# Substitutions in a minibinder against a DUF2147 domain-containing protein

The target was a DUF2147 domain-containing protein from Xanthobacteraceae.

Target sequence: MRGLSPLLAALATLPFLATASLAASPDAAGVWLTDDGEAAVEFKACPEGLCGTIVWLKTPLDEGQPAQDDNNPDASLRSRPLCGLPIVGGLRRNGDRLDGGWIYDPESGRRYQLVIRQHEREALDVTAYMGVEALGQTVAWHRAPAGQERCAPPAKAGR

Starting binder sequence: MEIILRVSSSEPSLFAPPYRTATLSAAEFEAVKRFLAARGLEVDDDGDYEFEVYGFRYRLRVRP

Predicted starting complex, target first:
Amino acid sequence: MRGLSPLLAALATLPFLATASLAASPDAAGVWLTDDGEAAVEFKACPEGLCGTIVWLKTPLDEGQPAQDDNNPDASLRSRPLCGLPIVGGLRRNGDRLDGGWIYDPESGRRYQLVIRQHEREALDVTAYMGVEALGQTVAWHRAPAGQERCAPPAKAGR
Amino acid sequence: MEIILRVSSSEPSLFAPPYRTATLSAAEFEAVKRFLAARGLEVDDDGDYEFEVYGFRYRLRVRP
């Protein structure tokens, strides 16, 4: 008969590895297809934050002519080509979203306030609103494929 | 409280699915009430409302 006692239970203190989910800021830089697939928009850094331009159109010609900003309420702007048109400006980081910016919709000729959220790496939730975000409309823009076509550069001036 | 918003576009738009329905939180509803009051539309905690803002048509249903 040999009773020998007792072992200290070694409490293994596991180090708490805080794998902080790195709360990456929205990664909106790059080229995105609009929800209807009719355009691609490129987001780039600009002095005011993040700016967006149309870089591709599914239908770049209107009756043989370059598609233009025909629905703009300002008649002096209607001859602007849609290819290369600035349509997003003033977006700034605000925690897990981009806001404070504007978007111009050349289909309606209207300008909205803009919020962008990102829940997936390859998609943006784009909210256009006026006055109150709860009355806004949200569409999904998807990251364009690597071979995404782009608008042709402006024709070199003859001679 | 049940706050249901239906929205459609009155015109072609990048942001115009043909039809959308959303449920508003209480905080969202208070913001909407303030916005509409500034535009002369009073919205209570029970009712059905129709309005248009900047190319979108809305139907708002509020039930206690």

All structures and binding effects described here were predicted by computation rather than measured.

## Leu24Val

Per the model, Leu24Val probably lowered affinity for the target. Leu24, on the binder's second strand, only grazed target Ala134, and the shorter valine made no consistent contact. So small a loss hardly explained the outcome. The starting design remained the current lead.

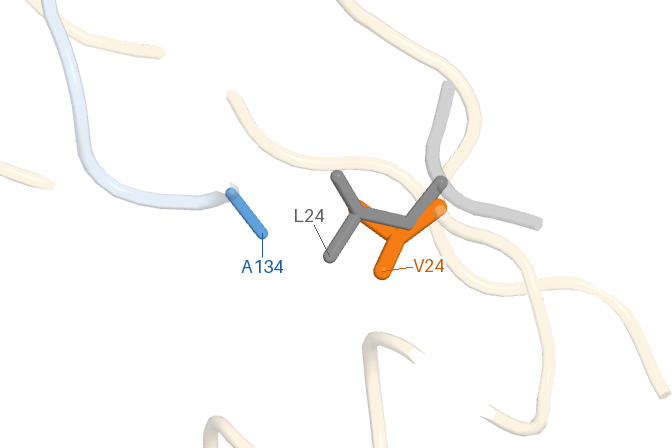
Leu24Val near target Ala134, with the old side chain gray, the new one orange and target residues blue. The close-ups each come from a single predicted structure, whose polar contacts are dashed; a bond that most other predictions lack is treated as absent in the text.

## Phe15Asp

Carrying Phe15Asp, the binder was predicted to attach much less firmly. The loop residue Phe15 had rested against target Ile103, Asp105, Tyr112, Ala128 and Val139, whereas the mutant could not be placed reliably. A small, charged side chain presumably suited this largely nonpolar patch poorly, so phenylalanine stayed.

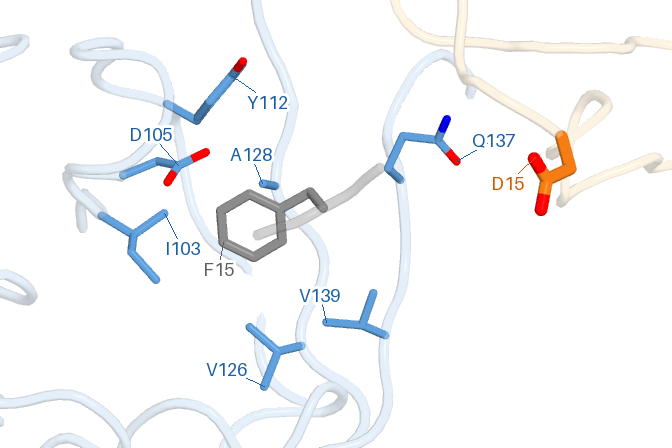
Phe15Asp laid onto the earlier design's pose, with target residues including Ile103, Asp105, Tyr112 and Val139.

## Phe15Tyr, Tyr54Glu and Gly55Gln

Together, Phe15Tyr, Tyr54Glu and Gly55Gln probably made a worse binder. Tyr15 gave up phenylalanine's packing and only brushed target Asp105, against which binder Leu14 also stopped packing. In another loop, Glu54 traded tyrosine's contacts with target Arg110, Tyr112 and Met130 for a salt bridge to Arg110, while Gln55, like the glycine, made only marginal contact. The salt bridge may not have repaid the lost aromatic packing, but no single substitution could be blamed. None was kept.

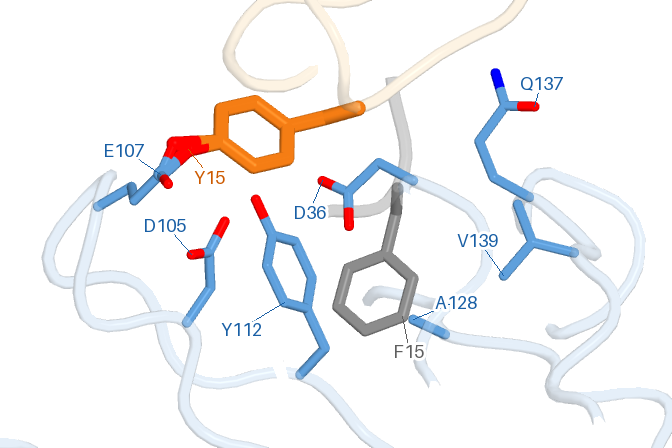
Phe15Tyr with target residues including Asp105, Tyr112, Ala128 and Val139.

## Leu24Met

In the model, Leu24Met left affinity about the same. Like valine, methionine lost the faint contact with target Ala134, although binder Phe35 gained packing against target Met130. The differing outcomes suggested that the Ala134 contact was not what mattered at this position. Leucine stayed.

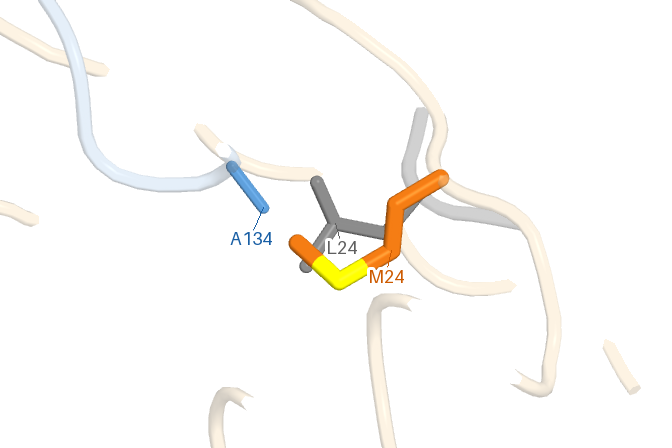
Leu24Met near target Ala134.

## Phe35Ser

With Phe35Ser, the binder was expected to hold the target far less firmly. Phe35 had reached from the binder's helix to target Gly131, Val132 and Leu135, but serine scarcely reached the last two. Binder Arg20 also lost its hydrogen bond to target Gln137. This hydrophobic surface apparently needed a large nonpolar partner, and the mutant was dropped.

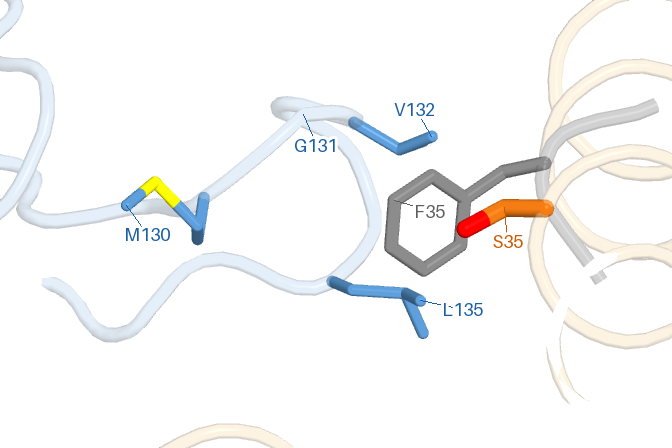
Phe35Ser with target Met130, Gly131, Val132 and Leu135.

## Arg20Ser

The prediction marked Arg20Ser as probably a better binder. On the second strand, arginine had hydrogen-bonded to target Gln137 and the backbone of Gly136; serine bonded only to Gln137.

The nearby binder loop also changed its contacts. Pro12 gained target Glu107, Leu14 exchanged packing on Asp105 for Ala39 and Pro106, and Phe15 left Tyr112 and Ala128. The smaller side chain may have let this loop settle more favorably. This mutant became the current lead.

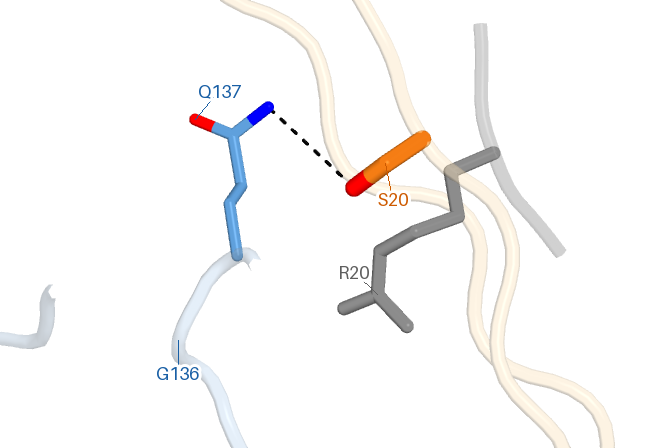
Arg20Ser with target Gly136 and Gln137.

## Glu28Asp

According to the model, Glu28Asp probably made little difference to affinity. Both acidic side chains lay against target Ala134 from the binder's helix, so shortening the residue preserved the contact. Glutamate was retained.

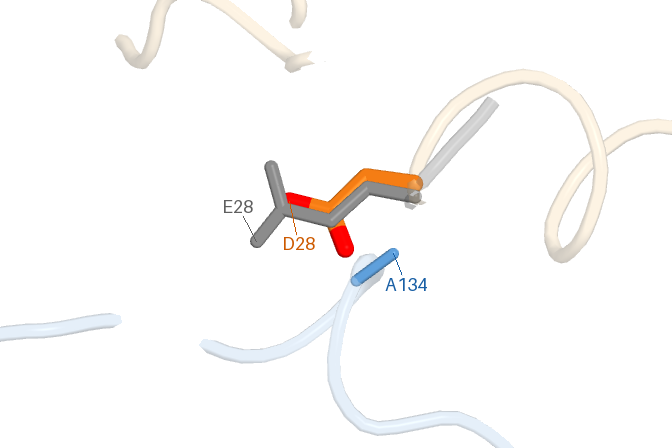
Glu28Asp beside target Ala134.

## Phe51Ser

Bearing Phe51Ser, the binder was predicted to attach far more weakly. Phe51, on the third strand, had pressed against target Leu135, and the mutant had no dependable binding pose. Removing the ring probably left that leucine poorly covered and may also have loosened the binder's core. The current lead stood.

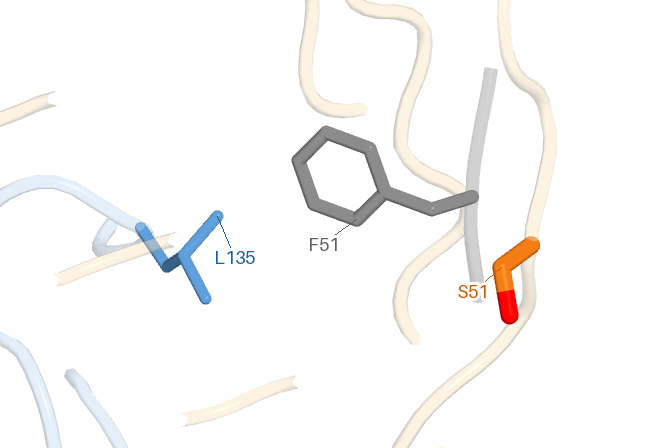
Phe51Ser beside target Leu135.

## Phe15Lys

Phe15Lys came out as probably a much worse binder. In the current lead, Phe15 lay against target Thr34, Ile87, Ile103, Asp105, Pro106 and Trp141; with lysine, no trustworthy pose emerged. Both charges had now fared badly here, suggesting that the site wanted nonpolar bulk despite its nearby aspartate. Phenylalanine stayed.

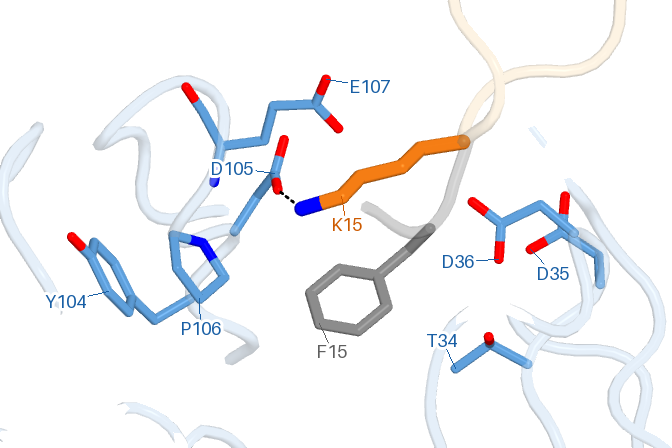
Phe15Lys with target residues including Thr34, Asp105 and Pro106.

## Glu28Leu

Per the model, Glu28Leu probably lowered affinity sharply. Glutamate had touched target Ala134, but the leucine mutant could not be positioned with confidence and was discarded. The contacts did not explain this, since leucine would ordinarily suit an alanine neighbor. Aspartate's tolerance hinted that an acidic or polar group mattered here.

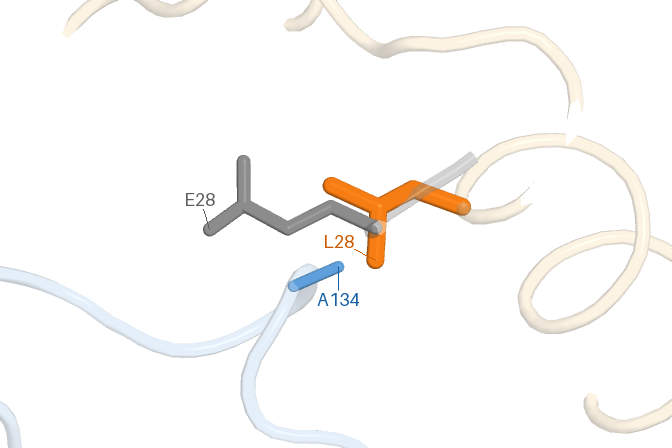
Glu28Leu beside target Ala134.

## Val7Ile, Pro12Lys and Phe56Lys

Carrying Val7Ile, Pro12Lys and Phe56Lys, the binder was predicted to attach more firmly. On the first strand, Ile7 kept valine's packing against target Gln137. Lys12 only skimmed target Glu107, where proline had packed, and binder Ser13 and Leu14 lost their contacts with that glutamate.

On the fourth strand, Phe56 had lain against target Arg110 and Tyr112. Lysine kept the Tyr112 contact and added a hydrogen bond to Gln137, a plausible benefit of a long carbon chain with a polar tip. Credit could not be divided, and all three substitutions entered the current lead.

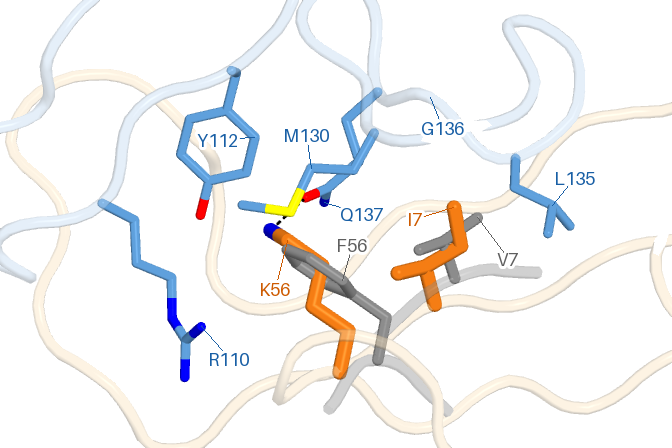
Phe56Lys and Val7Ile with target residues including Arg110, Tyr112 and Gln137.

## Glu11Arg

Glu11Arg was computed to be a probably worse binder. The loop residue Glu11 had formed a salt bridge with target Arg110, and arginine put two positive charges close together instead. Repulsion likely outweighed new contacts from binder Phe15 to target Tyr104 and from binder Tyr54 to Arg110. Glutamate stayed.

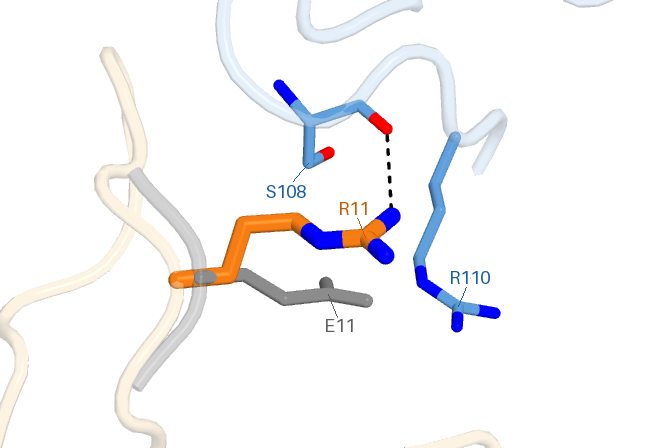
Glu11Arg with target Ser108 and Arg110.

## Leu5Phe, Tyr54Phe and Lys56Tyr

By the model's estimate, Leu5Phe, Tyr54Phe and Lys56Tyr together greatly lowered affinity. On the first strand, Phe5 met target Leu135 as leucine had. Phe54 kept target Met130 and added a backbone hydrogen bond with Arg110. Tyr56 still lay against target Tyr112 and hydrogen-bonded to it, but lost lysine's bond to Gln137. These modest changes did not account for so large a drop or identify its source, and the set was discarded.

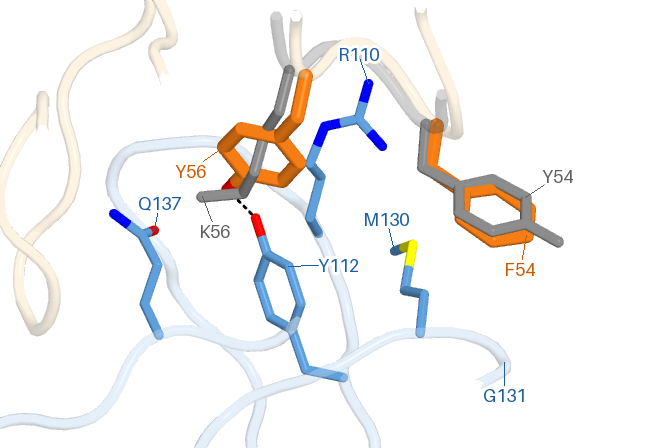
Lys56Tyr and Tyr54Phe with target residues including Arg110, Tyr112, Met130 and Gln137.

## Ala16Leu

With Ala16Leu, the binder was expected to grip the target more firmly. Alanine, in the loop, had hardly reached target Gln137, whereas leucine packed against Tyr112, Ala128 and Gln137. It probably helped by covering surface that Phe15 had vacated after Arg20Ser. Binder Leu14 also regained target Glu107, while Phe15 exchanged Ile87 and Pro106 for Tyr104. This mutant became the current lead.

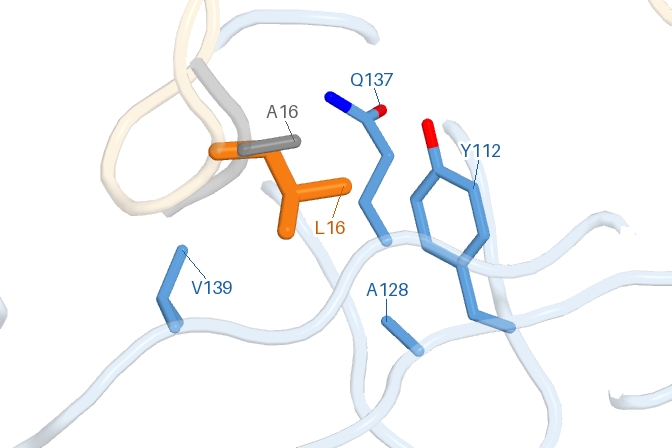
Ala16Leu with target Tyr112, Ala128, Gln137 and Val139.

## Lys12Arg

Lys12Arg was probably a neutral change for predicted binding. Lysine had only brushed the target, while arginine formed a salt bridge with Glu107 and a backbone-to-backbone hydrogen bond with Ser108. Such bonds may gain little when they compete with water. Lysine was kept.

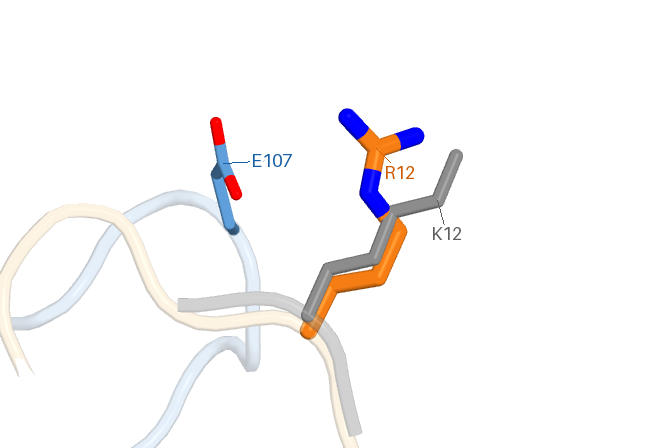
Lys12Arg beside target Glu107.

## Leu14His, Pro17Asn and Ala31Val

Per the model, Leu14His, Pro17Asn and Ala31Val probably lowered affinity greatly. Leu14 had packed against target Ala39, Pro106 and Glu107 and made a backbone hydrogen bond with Asp105. Histidine instead engaged Thr34, Asp36, Glu38 and Glu107. Asn17 kept proline's contacts with target Gln137 and Val139, and Val31, on the helix, stayed as marginal to target Val132 as alanine had been.

Binder Phe15 moved from target Ile103, Tyr104 and Asp105 to Ala39, Ile54 and Ile87. This loop rearrangement may have caused the loss, though no substitution was isolated. None was kept.

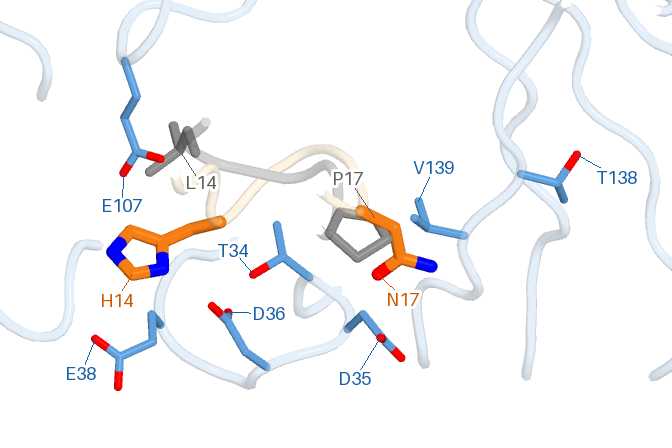
Leu14His and Pro17Asn with target residues including Thr34, Asp36, Glu38, Glu107 and Val139.

## The final design

The best design overall carried Val7Ile, Pro12Lys, Ala16Leu, Arg20Ser and Phe56Lys. It was predicted to bind far better than the start, with a confidently modelled interface.

Final binder sequence: MEIILRISSSEKSLFLPPYSTATLSAAEFEAVKRFLAARGLEVDDDGDYEFEVYGKRYRLRVRP

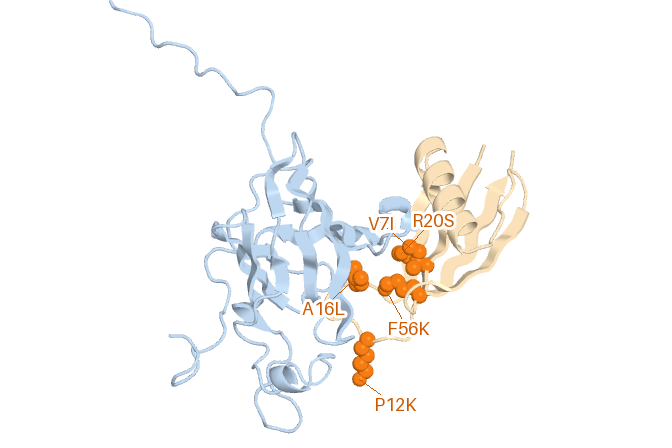
The whole final complex, with the target pale blue, the binder pale orange and side chains that differ from the start as orange spheres.

## What this target wants from a binder

The predictions favored large nonpolar side chains at two sites. Binder Phe15 covered the patch around target Ile103 and Trp141, with Leu14 alongside and Leu16 against Tyr112 and Ala128. Binder Phe35 and Phe51 covered target Leu135, joined by Leu5, Val32 and Tyr58.

Around these sites, they favored acidic Glu11 opposite target Arg110, small polar Ser20 beside target Gln137, and an acidic residue at binder position 28. Lys56, bridging target Tyr112 and Gln137, was supported only as part of a group.

They disfavored either charge at binder position 15, serine at 35 or 51, arginine at 11, valine at 24 and leucine at 28. Extra polar contacts did not reliably improve predicted binding, so preserving the nonpolar packing appeared the safer priority.